Client: What is the target, and where does the antibody meet it?

Consultant: It is a GIY-YIG domain-containing protein from Deinococci, possibly just one domain of it. The site spans a helix, the strand and loop preceding it, and loops nearer the N-terminus.

Client: The target sequence is: MPLLARWRPLRTLPARRGREALPGVYELADEGKRLIYIGQSTRDAPNRIRQHLESSKCMKEHIRFWRYTYSRIPKAEEASEIEKYRYKHGDLPRFNRIKPTRRDGQSRYLERTTEQ

The starting antibody Fv is: VH: QVQLLESGGKLVKPGGSLRLSCAASGFTFSDYHMIWIRQAPGKGLEWISYILSGVDTTIYADSLMGRFTISRDNAKNSLYLQMNSLRTEDTAVYYCAREGFIRLSPYLLVAILDHWGQGTLVTVSS VL: DIVMTQSPLSLPVTPGEPASISCRSSQSHDDDDEVHNVEWYLQKPGQSPQLLIYLTSYRLSGVPDRFSGSGSGTDFTLKISRVEAEDAGVYYCMQPSGNSLTFGGGTKVEIK

The two are predicted to dock like this:
């Protein structure tokens, strides 16, 4: 059962390339330990969480706890965990509702292309 | 006491269909991801499919897409593999396996294939 | 998809001598960001496969400490420091890659 790991305070994120630099499915929680985001990494899940802290404007203010489980199939596991949450709670986790903007065909034009 | 037992393997003709079963006991079947893996006679292991616990998400090896369907019945503690349009290269022993976990620390669980069935032989021949 | 290449295909060994099995992963250009860990399995004659090593170097509980795994990047090795008769069988490496699992072709260890 993925995600039976205990919640960890954000300050415990490891340095890169430690023994916890593994692919997996991770969850982020607020101060009340309410789940706010489900994500995955095919490389280094703790480092992916660190990237959210560096680049997210809104979510980073709410993240207080993290956890993850190693997975051979992190993309499928993420999809499964998001669907379980939606089934149980009637909606996506708070910060999973913020889809990458399509910017609409416009974001293709403003970014240097999604292929870069 | 975890036990997995495959059944349903037999001789079938090319183009035929066959459904394999894997009966599970000794654990809460619905909590675990399940996997089919096969081994042609004298050959190596080949992964076929995953079915995840919960919402039963499925994934398949690309080489088998469209011909095989994994499913589960949690009320019967059973895993299935529906095989259609069978070919002679599908001749193999078919194993089911369970994805369990090892706790490396209070904070890290690692998935492993901790239990395998004994296998069931499917022979596809004219 | 990736290909896992094992060598040697067959490894006759005298009891008490070391054995070394190599596994090399080909990387698809589409999979540059994937983690490269392997698992090692033993299939003894007439039995189902059993896990020995996970995450490249961790022994499953009950696996003797004569077994050790190592490697990184695309090159991985399973070593048996002193082969015993019960170690005979076919050894497989396996690498998860995104949404797929790929086994190596196997190395048959035979006791001379």
């Amino acid at each position: 059962m993925p995600l039976l790991a205990r919640w960890r305070p954000l300050r415990t994120l490891p340095a890169r390339r430690g023994r916890e630099a593994l692919p997996g499915v991770y969850e982020l929680a607020d101060e009340g330990k309410r789940l706010i985001y489900i994500g995955q990494s095919t490389r280094d899940a703790p480092n992916r969480i660190r990237q959210h802290l560096e680049s997210s404007k809104c979510m980073k203010e709410h993240i207080r706890f993290w956890r993850y489980t190693y997975s051979r199939i992190p993309k499928a596991e993420e999809a499964s965990e998001i669907e379980k949450y939606r089934y149980k709670h009637g909606d996506l986790p708070r910060f999973n509702r913020i889809k990458p903007t399509r910017r609409d065909g416009q974001s293709r034009y403003l970014e240097r292309t999604t292929e870069q | 006491q975890v036990q997995l037992l495959e059944s349903g393997g037999k001789l079938v003709k090319p183009g035929g269909s066959l459904r394999l079963s894997c009966a599970a006991s000794g654990f809460t079947f619905s909590d675990y991801h399940m996997i089919w893996i096969r081994q042609a006679p004298g050959k190596g292991l080949e992964w076929i499919s995953y079915i995840l616990s919960g919402v039963d998400t499925t994934i398949y090896a690309d080489s088998l897409m469209g011909r095989f369907t994994i499913s589960r019945d949690n009320a019967k503690n059973s895993l299935y593999l529906q095989m259609n349009s069978l070919r002679t290269e599908d001749t193999a022993v078919y194993y089911c396996a369970r994805e369990g976990f090892i706790r490396l620390s209070p904070y890290l669980l690692v998935a492993i294939l901790d239990h395998w069935g004994q296998g069931t032989l499917v022979t596809v021949s004219s | 998809d990736i290909v896992m290449t094992q060598s040697p295909l067959s490894l006759p060994v005298t009891p008490g001598e070391p054995a070394s099995i190599s596994c090399r992963s080909s990387q698809s250009h589409d999979d540059d960001d994937e983690v490269h860990n392997v698992e090692w399995y033993l299939q003894k004659p007439g039995q189902s496969p059993q896990l020995l090593i996970y995450l490249t170097s961790y022994r499953l509980s009950g696996v003797p400490d004569r077994f050790s795994g190592s490697g990184s990047g695309t090159d991985f090795t399973l070593k048996i420091s002193r082969v015993e008769a019960e170690d005979a069988g076919v050894y497989y490496c396996m690498q998860p890659s995104g949404n797929s699992l790929t086994f190596g072709g196997g190395t048959k260890v035979e006791i001379k």

How should I read the results?

Consultant: All structures and effects come from computation, not from experiment. Numbering runs sequentially along each chain rather than following an antibody scheme. Each step is compared with the template, the best design so far.

Client: The first step combines heavy-chain G54Y and light-chain L55K. What happens?

Consultant: The variant is predicted to bind far worse, and its placement is uncertain. Heavy-chain G54 only grazes target K84, while light-chain L55 rests against target L22 and Y70. Burying a charge in that hydrophobic patch could be costly, but so could replacing a flexible glycine.

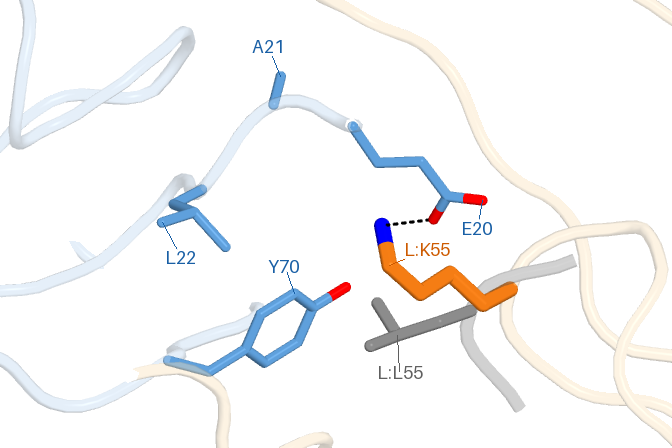
Light-chain L55K near target L22 and Y70, with the old side chain gray, the new one orange and target residues blue. Here and below, any dashes link polar atoms that lie close in one sampled model; a bond that most other predictions lack is treated as absent in the text.

Client: What about heavy-chain Y50F and L104I with light-chain P96K?

Consultant: They are expected to hurt badly, leaving no reliable model of the complex. In the template, heavy-chain Y50 touches target I73, heavy-chain L104 has no steady partner, and light-chain P96 lies against target R72. Lysine beside that arginine might be repelled, though no mutation is isolated.

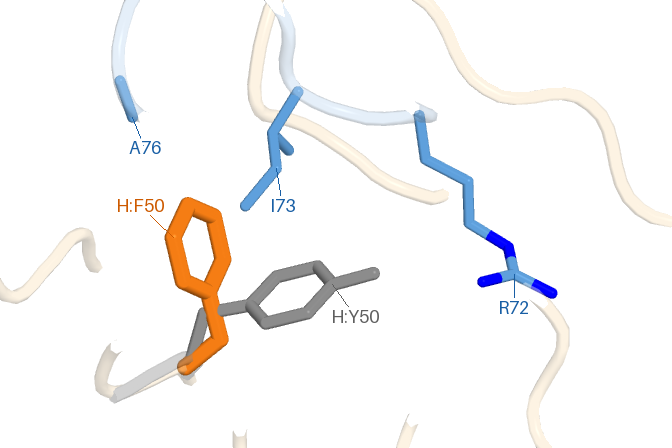
Heavy-chain Y50F near target R72, I73 and A76, with the variant laid onto the template's pose.

Client: And heavy-chain L52M and S105Y with light-chain P96N?

Consultant: This set is computed to be unfavorable. The methionine keeps leucine's contacts with target I73, A76 and E77, the tyrosine hydrogen-bonds to target R19, and the asparagine bonds to the backbone of target R72. Losses elsewhere, including heavy-chain L113 against target R72, may outweigh those gains.

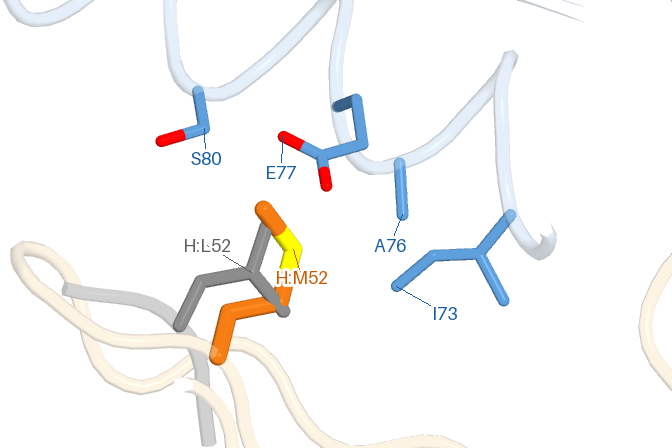
Heavy-chain L52M beside target I73, A76, E77 and S80.

Client: How does heavy-chain R103W fare alone?

Consultant: Predicted binding is about the same. The arginine only brushes target L4, whereas tryptophan leans on target A5. Light-chain D31 gains a salt bridge to target R43, but heavy-chain L109 trades target L4 for T69. The template stays.

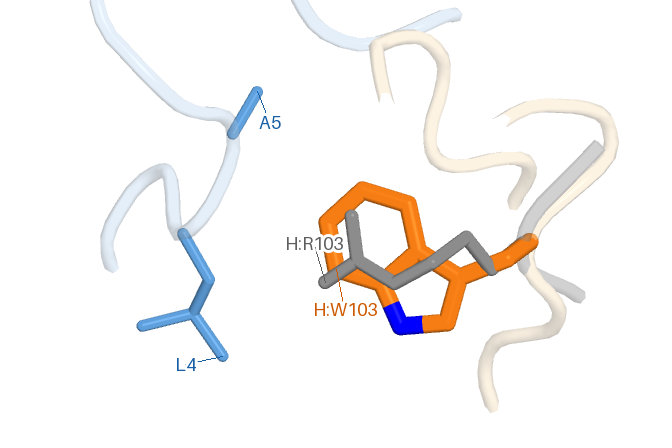
Heavy-chain R103W beside target L4 and A5.

Client: Next come heavy-chain Y50N and I112L with light-chain N99L.

Consultant: That design is predicted to bind worse. Shrinking heavy-chain Y50 nearly removes its contact with target I73, and heavy-chain 112 still just skims target R72. Leucine at light-chain 99 touches target K75 and A76 but cannot make asparagine's hydrogen bond to the A76 backbone. Heavy-chain H33 also loses its bond to target E77. Any of these losses could contribute.

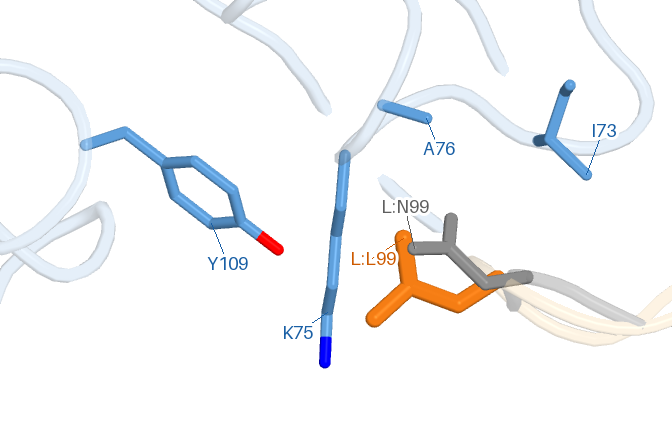
Light-chain N99L beside target I73, K75 and A76.

Client: What do heavy-chain D31N, S105P and L113F do?

Consultant: Their computed effect is roughly neutral, so none is kept. Heavy-chain 31 has no steady partner either way, the proline gains a backbone hydrogen bond to target R19, and phenylalanine meets target R72 as leucine does. Meanwhile, contacts with target P2 and R6 disappear.

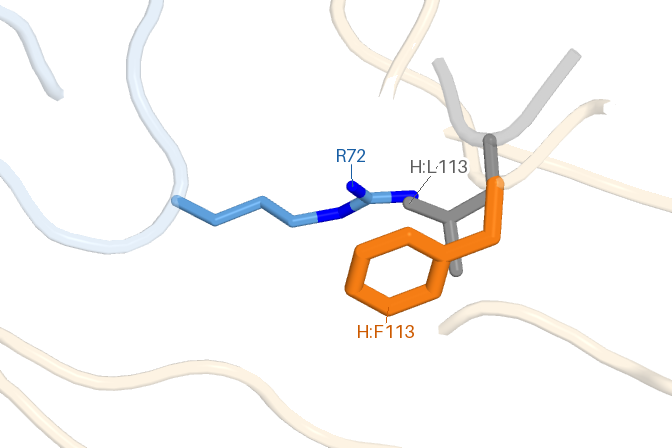
Heavy-chain L113F beside target R72.

Client: Suppose we take heavy-chain T57Y and F101Y.

Consultant: The pair is expected to help and enters the template. Threonine hardly reaches target A76 and S80, while tyrosine covers both and A79. Those small helix residues plausibly leave room for a broad ring. Heavy-chain Y101 keeps target P2 and adds M1, so the credit cannot be divided. Heavy-chain L109 does lose its backbone bond to target Y70.

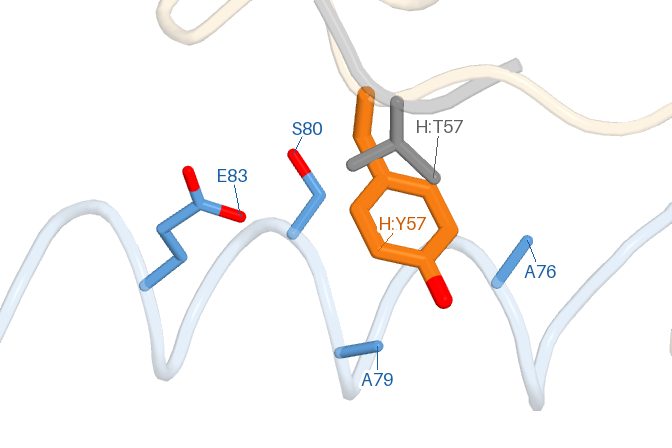
Heavy-chain T57Y beside target A76, A79, S80 and E83.

Client: How about heavy-chain L109H with light-chain E39Y?

Consultant: This is computed to be highly unfavorable, with no trustworthy binding arrangement. The mutations remove a leucine that contacts target L4 and a glutamate that forms a salt bridge with target R72. Losing either the hydrophobic contact or the charge partner could explain it.

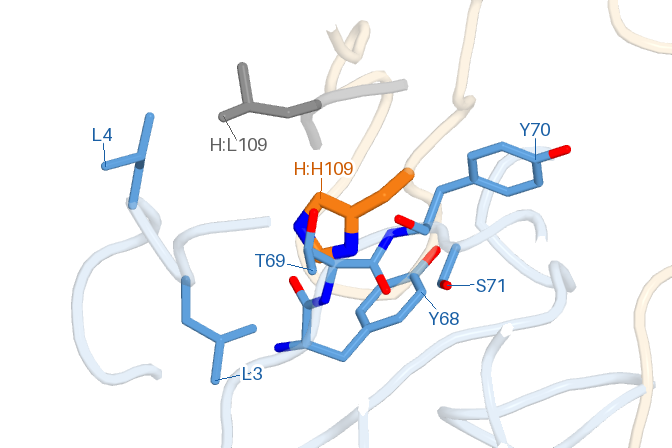
Heavy-chain L109H near target L4, T69 and Y70, with the variant laid onto the template's pose.

Client: And heavy-chain L109F with light-chain S97E?

Consultant: Little change in binding is predicted, and the template stands. Phenylalanine preserves leucine's contact with target L4, suggesting room for another hydrophobic residue. The glutamate, like serine, remains at the fringe of target R72 and I73 and forms no salt bridge.

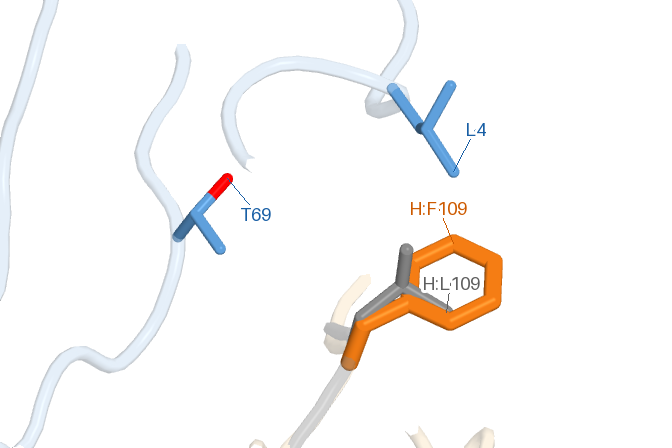
Heavy-chain L109F beside target L4 and T69.

Client: What does light-chain P96S do by itself?

Consultant: It is expected neither to help nor to hurt, so proline stays. Serine keeps the contact with target R72 and adds a hydrogen bond to its backbone. Elsewhere, new contacts with target E20 accompany losses at M1 and L22. An extra bond does not guarantee a gain.

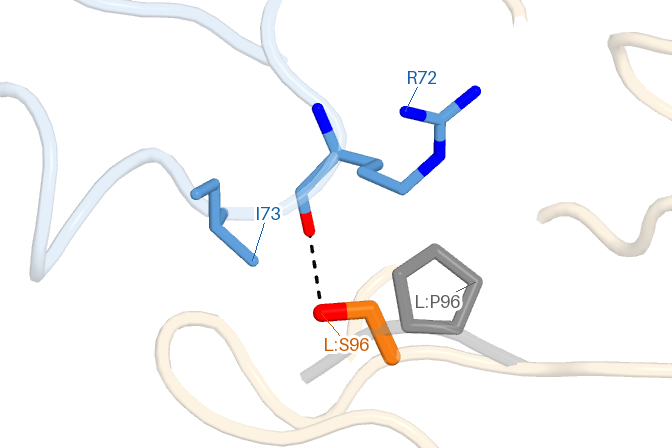
Light-chain P96S beside target R72 and I73, with the old binder laid onto the new pose.

Client: Now consider heavy-chain I112L and L113I with light-chain N99D.

Consultant: This variant is predicted to bind better and becomes the template. The heavy-chain swaps leave their contacts with target R72 much as before. Light-chain N99 is by now only loosely engaged, whereas aspartate fits against target I73 and K75 and hydrogen-bonds to the backbone of K75 and A76. A negative charge probably suits the exposed backbone amides at the start of this helix. Heavy-chain L109 also regains its bond to target Y70.

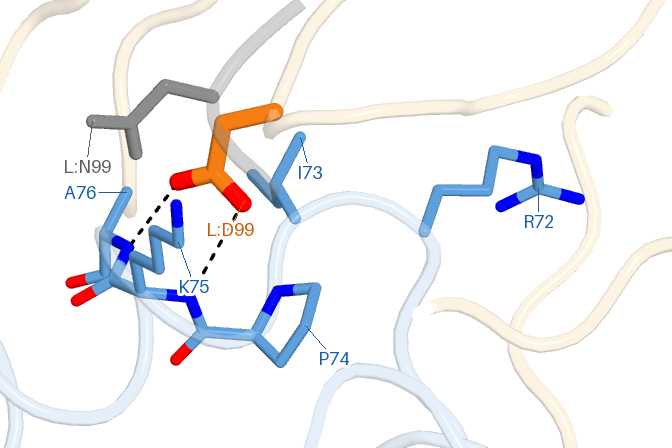
Light-chain N99D beside target I73, P74, K75 and A76.

Client: What if heavy-chain L112I and light-chain D99N reverse part of that?

Consultant: The reversal is expected to hurt, so it is dropped. Asparagine loses aspartate's backbone bonds and only grazes target I73, while heavy-chain 112 remains marginal beside target R72. Heavy-chain L113I alone thus seems insufficient for the earlier gain. The contacts point to the aspartate, although the two reversals are not separated.

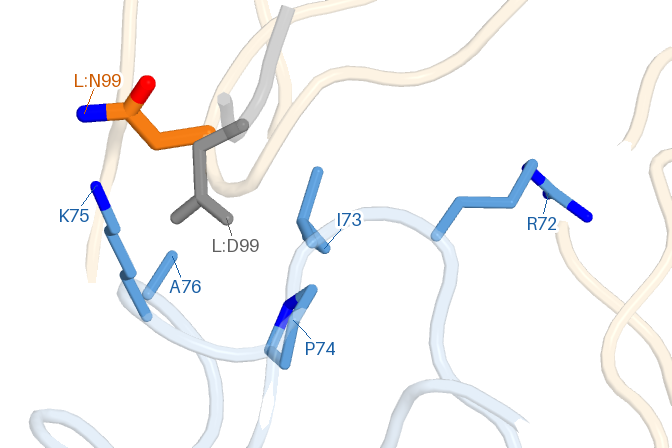
Light-chain D99N beside target I73, P74, K75 and A76.

Client: What is the effect of heavy-chain Y107H?

Consultant: It is computed to be favorable and joins the template. Tyrosine lies against target R6 and R8, while histidine hydrogen-bonds to R8 and nestles against target T12 and W66. Its heavy-chain neighbors S105 and L108 also engage target E20. The smaller polar ring may let this loop settle more closely.

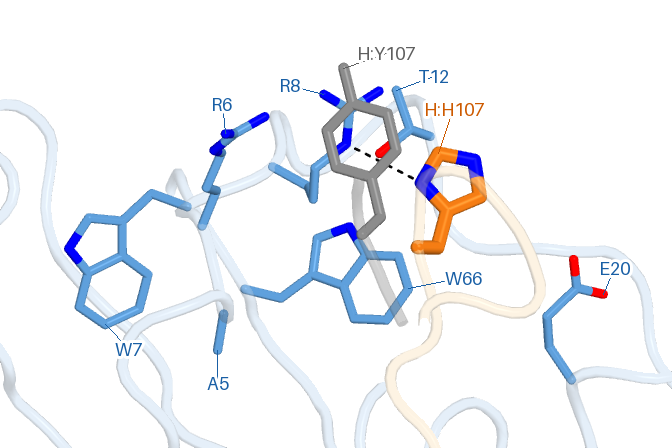
Heavy-chain Y107H among target R6, R8, T12, E20 and W66.

Client: And light-chain V35W?

Consultant: Binding is predicted to be essentially unchanged, so valine remains. Valine touches target P23 and R43 and shares a backbone hydrogen bond with target T42, whereas tryptophan merely brushes target R17 and A21. The contacts do not explain why that loss costs so little.

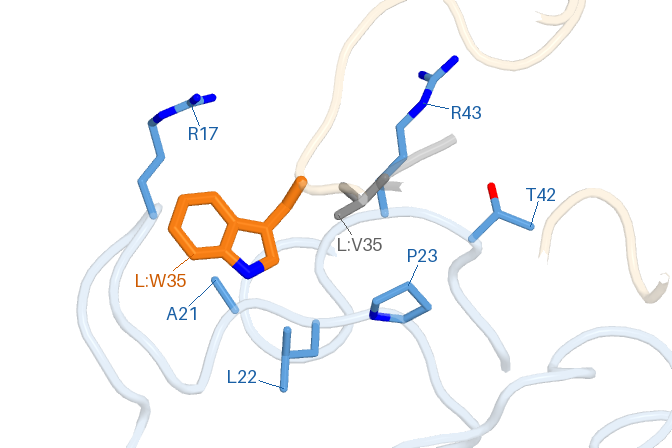
Light-chain V35W near target R17, A21, P23, T42 and R43.

Client: What about light-chain M94Y?

Consultant: The mutant is predicted to bind worse and is not kept. Tyrosine presses against target R72, which methionine hardly reaches, but light-chain L55 loses target Y70. The larger ring may disturb an already crowded region.

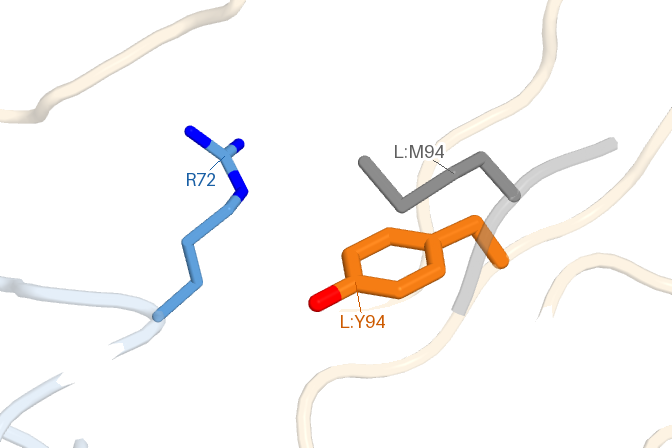
Light-chain M94Y beside target R72.

Client: Which design is best overall?

Consultant: The one with heavy-chain T57Y, F101Y, Y107H, I112L and L113I plus light-chain N99D. It is predicted to bind far better than the start, with a confidently modelled interface.

Its sequence is: VH: QVQLLESGGKLVKPGGSLRLSCAASGFTFSDYHMIWIRQAPGKGLEWISYILSGVDYTIYADSLMGRFTISRDNAKNSLYLQMNSLRTEDTAVYYCAREGYIRLSPHLLVALIDHWGQGTLVTVSS VL: DIVMTQSPLSLPVTPGEPASISCRSSQSHDDDDEVHNVEWYLQKPGQSPQLLIYLTSYRLSGVPDRFSGSGSGTDFTLKISRVEAEDAGVYYCMQPSGDSLTFGGGTKVEIK

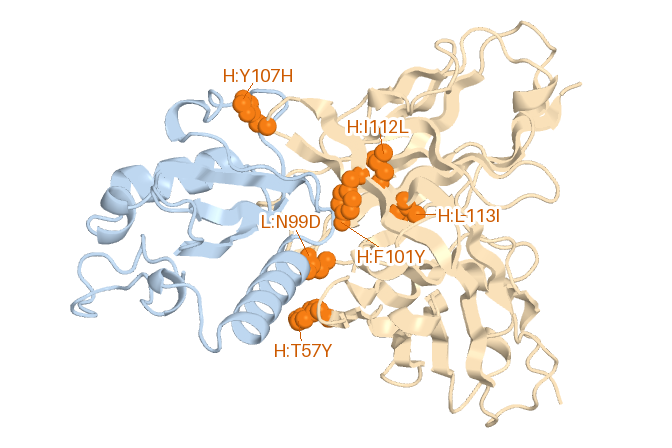
The final complex, with the target pale blue, the binder pale orange and side chains that differ from the start as orange spheres.

Client: So what does this target want from a binder?

Consultant: The predictions favor surrounding target R72 with acidic partners, heavy-chain E99 and light-chain E39, and nonpolar ones such as heavy-chain I113 and light-chain L101. Along the target helix, they favor aspartate at light-chain 99 for the K75 and A76 backbone, tyrosine at heavy-chain 57 over A76, A79 and S80, and heavy-chain H33 bonding to E77.

Hydrophobic contacts carry much of the rest: heavy-chain Y50 and L52 on target I73, light-chain L55 on target L22 and Y70, and leucine or phenylalanine at heavy-chain 109 on target L4. Histidine is preferred to tyrosine at heavy-chain 107, beside target R8 and W66.

Avoid tyrosine at light-chain 94. Be wary of lysine at light-chain 55 or 96, histidine at heavy-chain 109, and replacing light-chain E39 or heavy-chain G54 or Y50, though the evidence against these comes only from combined mutations.